Fitting a nanobody to a patch of mixed chemistry

A surface that mixes greasy side chains with charges poses an awkward problem: a binder has to cover the former without stranding the latter away from water or a partner. The site here, on a polymerase nucleotidyl transferase domain-containing protein from Phaeodactylibacter, is such a surface. All structures and binding effects below are model predictions, and experiments might show otherwise.

The target: MEHSIFETNRTALQSICEKYRVSKLFAFGSVTTARFDYDKSDLDLMVELEHMPPIQKGEYLMAIWNELEQLFGRKVDLLTDQPIQNPYFRSEVFSTRQLIFDGQRKEVSC

The starting nanobody: EVQLQASGGGLVQAGGSLRLSCAASGSNLVVYAMAWYRQSPGKERELVAKSTATFTRYADSVKGRFTISNDAAKNTVDLQMNSLKPEDTAVYYCNADYFVITDDDVIMGKVWGQGTQVTVSS

Modelled complex:
């Protein structure tokens, strides 16, 4: 995603992800396509956090969601790494998702 | 185990007001967002208003007339509907995005309420 909304906000996005111990952040859906409407489209994101106690995980997920909406100035639909029950939605997510932030790995796996 | 209970619908004359209320219940429940949708006869379900801790969104057709408000401590959301028009006649559904915090993990979910009829007479 060259010149993407994520590249434009790289420094702030990295700061948020480090602050809340994000291990991976993915984008999916329309933002990963040429059809993304910069004026109207919601952002579809999927987040994985480092291991932490559940109460802290819940607090961090709420804080991340809040700060991502402030950063991008639009509604964010946020998913976690739990299993997706709807098979059509699951297929859309996994067929379109793109890694945006990797907090725990170098890009060794390529 | 997570349930939404909605109330406040009914019949009102054009120009009148109604207030819808929706409460989410469940053990160890944390609500991220609550929203109101509506479905008019012969139309698809549409977002009316959505509220998060930092972001509020309204359908263009209701801006300036409807106000969404939430009480995160009680996991409730209200929709104040003023200056009602016959076109606002619909079944109104509340919706919540939530987490349940268990001993082992955080489980994310989404839940819909049963719907409440709002009818605006001319």
């Amino acid at each position: 995603m060259e010149h993407s909304i994520f590249e434009t906000n790289r420094t702030a996005l990295q700061s948020i992800c480090e602050k809340y111990r994000v291990s991976k952040l993915f984008a999916f859906g329309s933002v990963t396509t040429a059809r993304f409407d910069y004026d109207k489209s919601d952002l579809d994101l999927m987040v994985e956090l480092e291991h932490m106690p559940p109460i802290q995980k819940g607090e961090y997920l709420m804080a991340i969601w809040n700060e991502l909406e402030q950063l991008f100035g639009r509604k964010v639909d946020l998913l976690t790494d739990q299993p997706i029950q709807n098979p059509y939605f699951r297929s859309e997510v996994f067929s379109t998702r793109q890694l945006i932030f990797d907090g725990q790995r170098k890009e060794v796996s390529c | 185990e997570v349930q939404l209970q909605a109330s406040g619908g009914g019949l009102v004359q054009a120009g009148g007001s109604l207030r819808l209320s929706c409460a989410a219940s469940g053990s160890n429940l944390v609500v991220y967002a609550m929203a109101w949708y509506r479905q008019s006869p012969g139309k698809e379900r549409e977002l009316v208003a959505k509220s998060t801790a930092t972001f509020t969104r309204y359908a263009d057709s209701v801006k300036g007339r409807f106000t969404i408000s939430n009480d995160a401590a009680k996991n409730t959301v209200d929709l104040q509907m003023n200056s009602l028009k016959p076109e606002d006649t619909a079944v109104y559904y509340c919706n919540a995005d939530y987490f349940v915090i268990t001993d082992d993990d955080v489980i994310m979910g989404k839940v819909w309420g049963q719907g409440t009829q709002v009818t605006v007479s001319s």

Numbering runs sequentially along each chain and follows no antibody scheme. Initially, the nanobody's CDR1 loop rests on target Met62 and Trp65, CDR2 hydrogen-bonds to target Asn66, and CDR3 reaches from target Pro54 and Leu61 across to Thr80. Each mutant is built on the best design so far, the baseline, and compared with it.

D97Y replaces a CDR3 aspartate that grazes target Trp65. In this mutant, the predicted interaction is weakened. No reliable pose emerges, so the contacts offer no explanation.

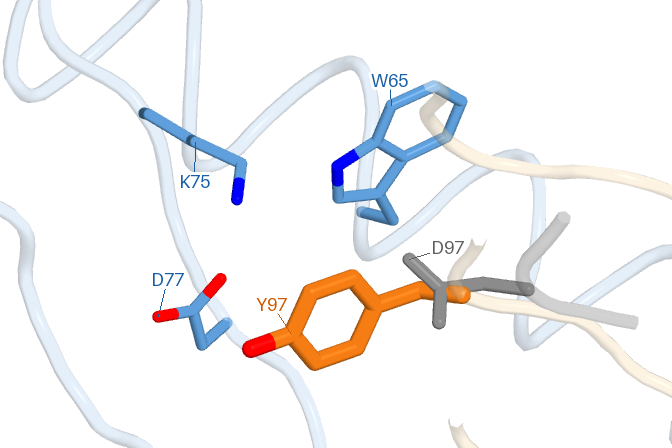
D97Y near target Trp65, Lys75 and Asp77, with the old side chain gray, the new one orange and the target's residues blue. The close-ups each come from a single predicted structure, whose polar contacts are dashed; the text counts only contacts that most of the models share.

T52I, F55L, R57Q and M108R change three CDR2 residues with little or no contact, plus a CDR3 methionine lying against target Thr80. The interface is expected to become much weaker. The nanobody finds no convincing placement, and no single replacement can be blamed.

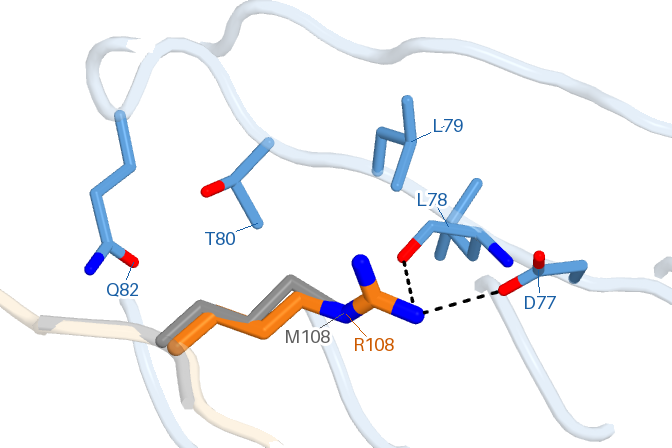
M108R beside target residues Asp77 to Thr80 and Gln82.

V31P, Y32R, I101M and D105N come together. Binder Val31 has no steady partner, but Tyr32 covers target Met62 and Trp65, Ile101 meets target Pro54 and Ile55, and Asp105 pairs with target Lys57. This mutant is predicted to bind far less strongly. Its pose is uncertain, perhaps because aromatic packing and a salt bridge go at once.

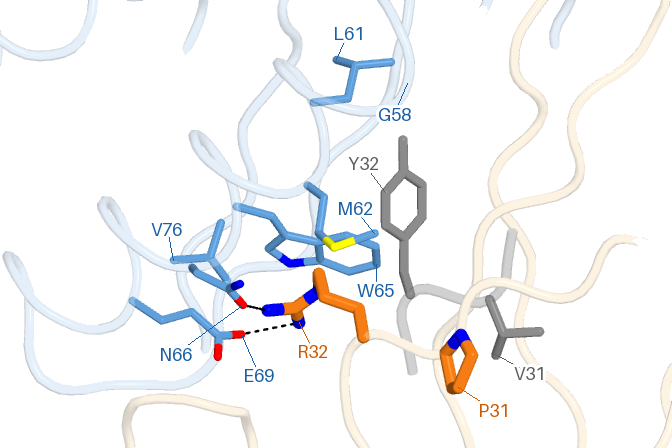
Y32R and V31P near target Met62, Trp65 and Asn66.

D104L puts leucine in place of a CDR3 aspartate that only brushes target Pro54. The modelled interaction is essentially preserved. Leucine makes the same glancing contact, and the baseline stays.

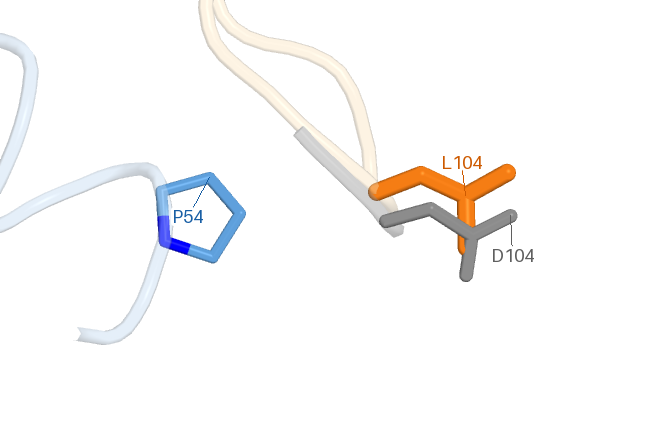
D104L beside target Pro54.

F99V, T102R, V106I and I107M all fall in CDR3. Binder Phe99 rests on target Leu61 and Val106 on target Pro54, Lys57 and Gly58, while the other two hardly touch. Under these replacements, the computed interface becomes much weaker. No dependable pose remains, possibly because the nonpolar side chains no longer match the helix.

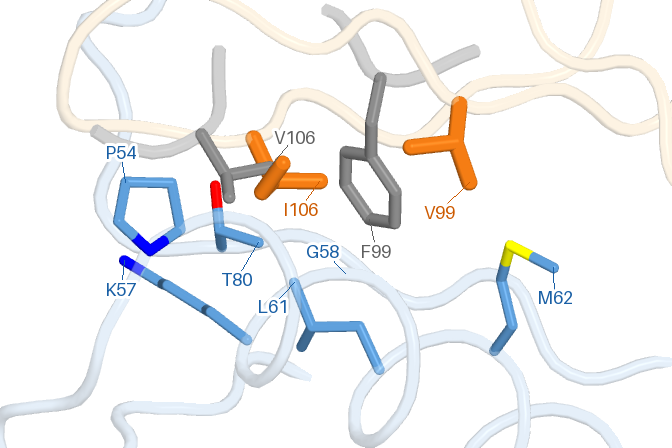
V106I and F99V near target Pro54, Lys57 and Leu61.

T52D adds a negative charge in CDR2, where threonine has no steady contact. The mutant is predicted to bind much more strongly and becomes the baseline. Asp52 forms a salt bridge with target Lys75, plausibly offsetting that lysine's repulsion of binder Lys50. The pose shifts: Lys50 pairs with target Asp42, and framework residues Glu44 and Arg45 reach target Arg35 and Tyr88. In exchange, binder Tyr32 leaves target Met62, and Ile101 loses its packing.

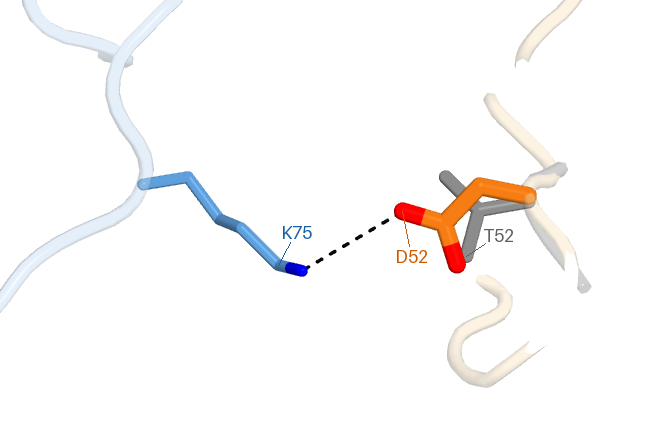
T52D and target Lys75, with the old binder laid onto the new pose.

M108Q replaces a methionine now nestled among target Leu61, Met62, Trp65, Leu78, Leu79 and Thr80. In this mutant, the predicted interaction is weakened. Glutamine hydrogen-bonds to the backbone of target Leu78 and Thr80, but the pose shifts and the Glu44 and Arg45 contacts go. Here, polar bonds apparently fail to repay the lost nonpolar packing.

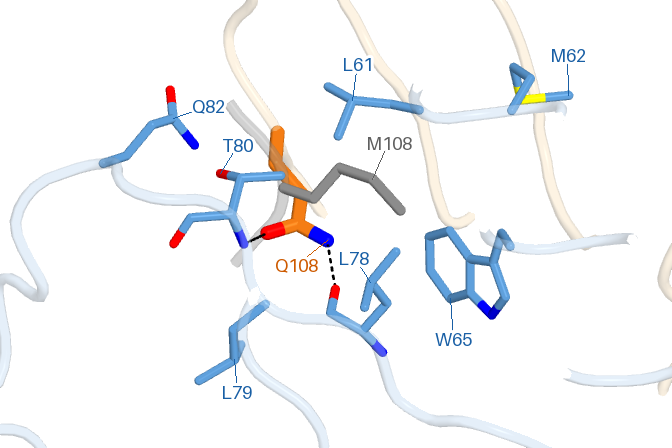
M108Q among target Leu61, Trp65, Leu78 and Thr80.

T54L, F55Y and Y58I in CDR2 accompany I107V in CDR3. Of the old residues, only Phe55 makes firm contact, against target Lys75. The interface is expected to become weaker. None of the new CDR2 residues holds the target, and binder Glu44 and Trp112 lose their partners. Losing the phenylalanine contact may contribute.

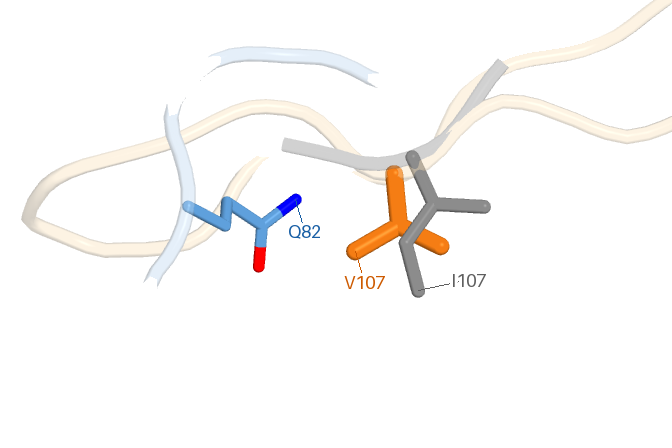
I107V and target Gln82, with the old binder laid onto the new pose.

Y32M removes the CDR1 ring that lies against target Trp65. The mutant is predicted to bind far less strongly. Methionine still reaches the tryptophan, but packing on target Tyr88 and Met62 is lost elsewhere, suggesting that the rigid ring helps position the whole nanobody.

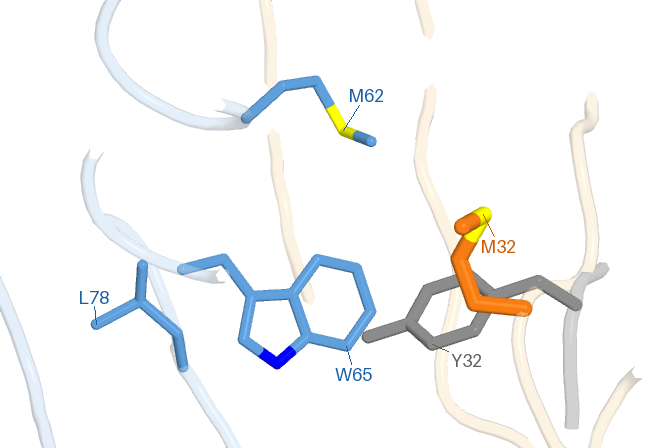
Y32M near target Met62, Trp65 and Leu78.

G109T gives a side chain to a CDR3 glycine that skims target Leu79 and Gln82. The modelled interaction is greatly weakened. The nanobody adopts a different pose, with threonine grazing target Met62 and Trp65. The previous fit may need glycine's small size or backbone freedom.

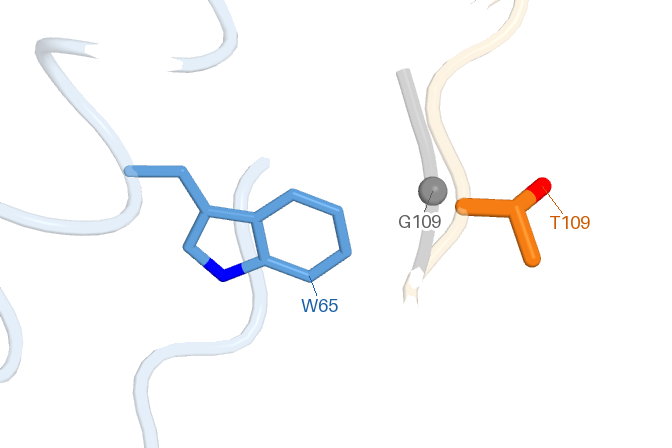
G109T and target Trp65, with the old binder laid onto the new pose.

K110Y replaces a CDR3 lysine that pairs with target Asp77 and lies along Leu79 and Phe89. Under K110Y, the computed interface becomes much weaker. Tyrosine settles on target Trp65 in a different pose, presumably because it cannot mimic a flexible chain with a positive tip.

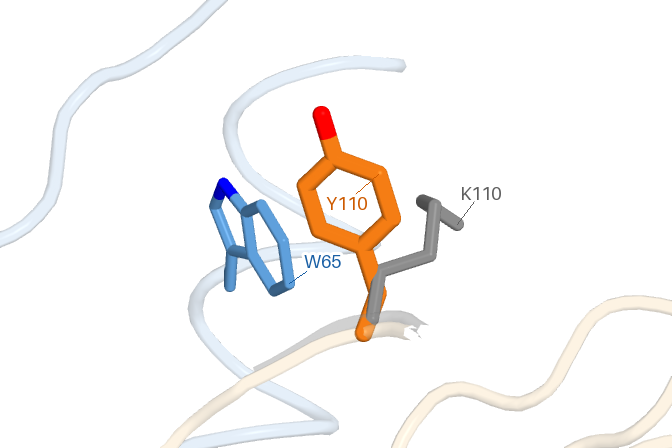
K110Y and target Trp65, with the old binder laid onto the new pose.

D52T, D103S, M108Q and K110D change the partners of target Lys75 and Asp77, the nestled methionine, and an aspartate grazing target Pro54. This mutant is expected to bind far less strongly. The pose shifts and Gln108 bonds to the target backbone, but both salt bridges vanish, which likely contributes.

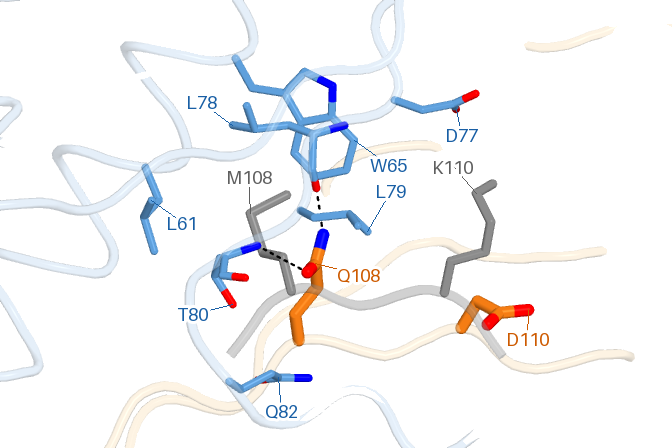
M108Q and K110D near target Asp77, Leu78 and Thr80.

Y98V, D103S, M108Q and K110N revisit three of those positions and also replace a CDR3 tyrosine hydrogen-bonded to target Gln82. The predicted interaction is weakened. In the shifted pose, neither Val98 nor Asn110 has a steady partner, and binder Lys50 sits near the like charge of target Lys75. Any of these could matter.

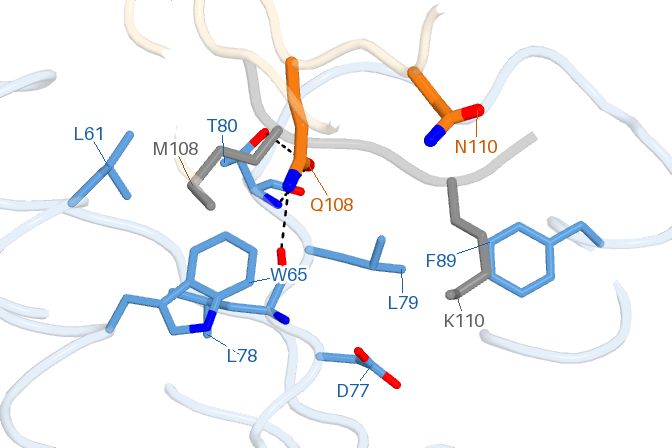
M108Q and K110N near target Asp77, Thr80 and Phe89.

F55Y, F99Y, I107T and G109N alter the phenylalanine on target Lys75, the one on target Met62 and Trp65, and two residues skimming target Gln82. The interface is expected to become much weaker. Asn109 gains a hydrogen bond to target Gln82 as binder Tyr98 loses its own, and neither new tyrosine keeps the old packing. Their hydroxyls may be costly to bury.

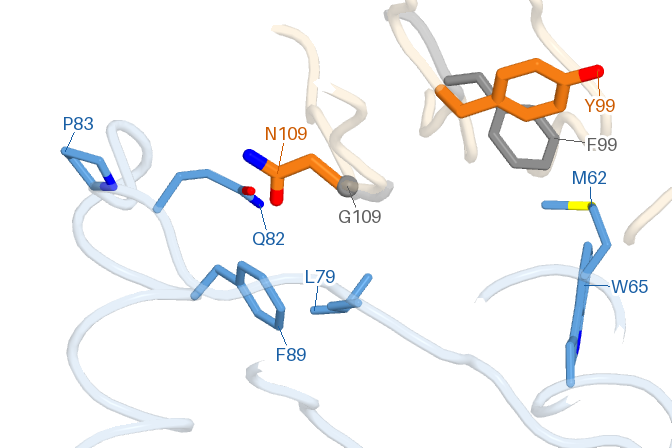
G109N and F99Y near target Met62, Trp65 and Gln82.

D104E lengthens the CDR3 acid that brushes target Pro54. The mutant is predicted to bind about as strongly. Glutamate stays peripheral, as leucine did, so this position seems to matter little. The baseline still carries only T52D.

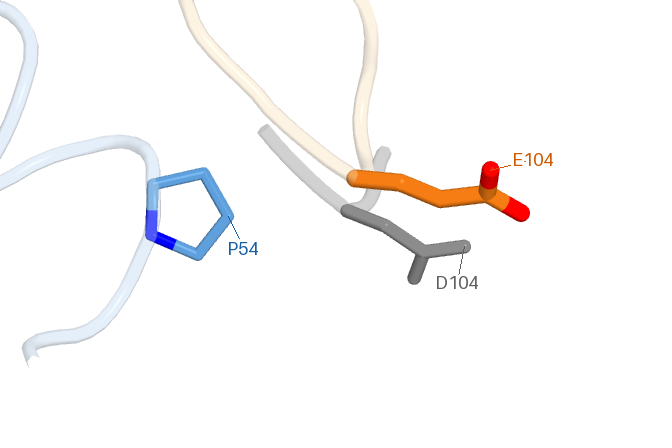
D104E beside target Pro54.

V30L, A53P, F55L and M108Q span all three loops. Binder Val30 and Ala53 lack steady contacts, Phe55 leans on target Lys75, and Met108 occupies its nonpolar niche. In this mutant, the predicted interaction is strengthened, and all four replacements join the baseline.

Leu30 now covers target Gly58 and Met62, Pro53 meets target Asn66, Leu55 rests on target Glu69 and Arg74, and Gln108 bonds to the backbone of target Leu78 and Thr80. The pose shifts, giving up the contacts with target Arg35, Asp42 and Tyr88, while binder Tyr32 gains hydrogen bonds to the helix backbone. Since M108Q alone is unfavorable, broader coverage of the helix by the combination is the likely benefit.

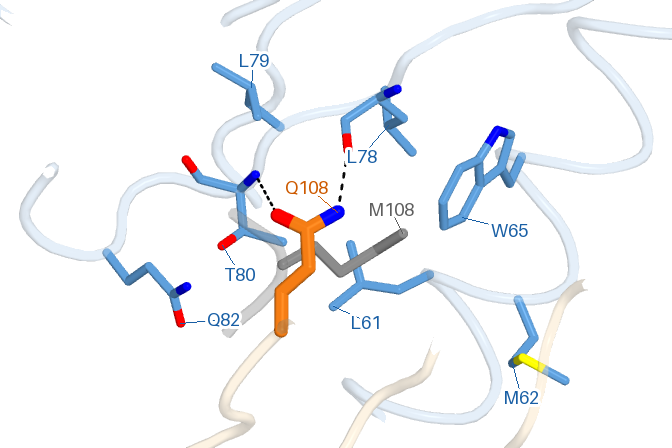
M108Q near target Leu78, Thr80 and Gln82.

Y32K, D52S, L55V and V106D follow. Binder Tyr32 spans target Met62 to Glu69, Asp52 now sits near that same glutamate, Leu55 lies against it, and Val106 covers target Pro54 to Leu61. The computed interface becomes much weaker. There is no trustworthy pose, and putting charges at two packing positions may outweigh any relief of repulsion.

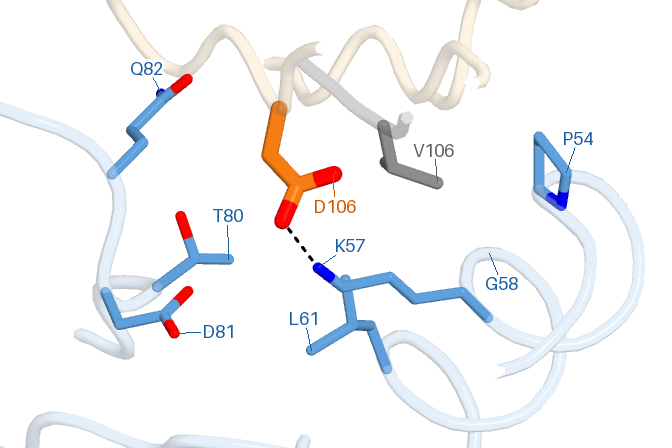
V106D near target Pro54, Lys57 and Leu61.

P53N, T54R, D105N and V106I change two CDR2 residues touching target Asn66, the salt bridge to target Lys57, and the valine on target Gly58. This mutant is predicted to bind far less strongly. No clear pose forms. Lost polar bonds or crowding could be responsible, but neither is tested alone.

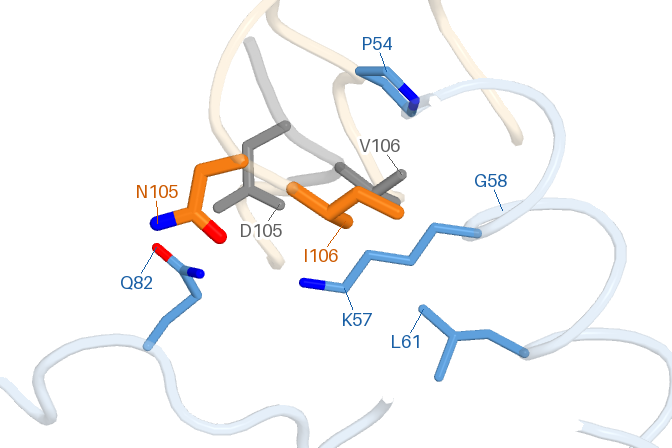
V106I and D105N near target Lys57, Gly58 and Leu61.

The best design overall carries V30L, T52D, A53P, F55L and M108Q. Its interface is modelled with confidence, and it is predicted to bind far better than the start.

Its sequence: EVQLQASGGGLVQAGGSLRLSCAASGSNLLVYAMAWYRQSPGKERELVAKSDPTLTRYADSVKGRFTISNDAAKNTVDLQMNSLKPEDTAVYYCNADYFVITDDDVIQGKVWGQGTQVTVSS

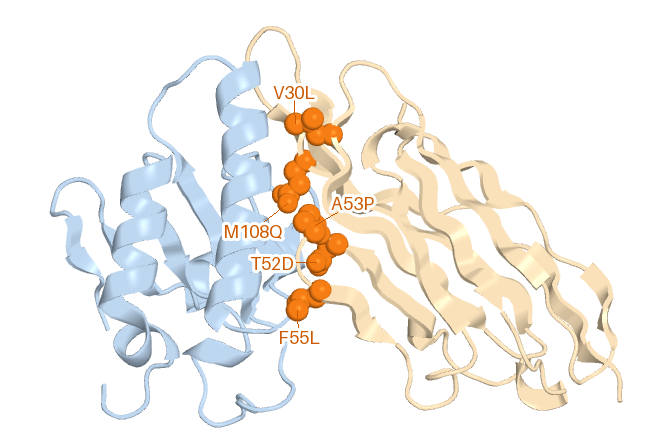
The final complex, with the target pale blue, the binder pale orange and side chains that differ from the start as orange spheres.

The predictions favor a binder that covers the target helix around Met62 and Trp65 with aromatic rings at positions 32 and 99, flanked by nonpolar Leu30, Pro53, Leu55, Ile101 and Val106. Polar partners line the edges: Thr54 for target Asn66, Asp105 for target Lys57, and Gln108 for the target backbone, though glutamine is favored only alongside the replacements at 30, 53 and 55. Aspartate at 52 gives the one gain traceable to a single replacement, yet its salt bridge is absent from the final pose, so its role there is uncertain.

The predictions argue against trading the ring at 32 for a flexible chain or putting tyrosine at 97. In the pose where they are tested, they also disfavor enlarging Gly109 or replacing Lys110. Replacements at 99, 105 and 106 look risky, though that evidence comes only from combinations, while position 104 tolerates both a greasy and an acidic side chain.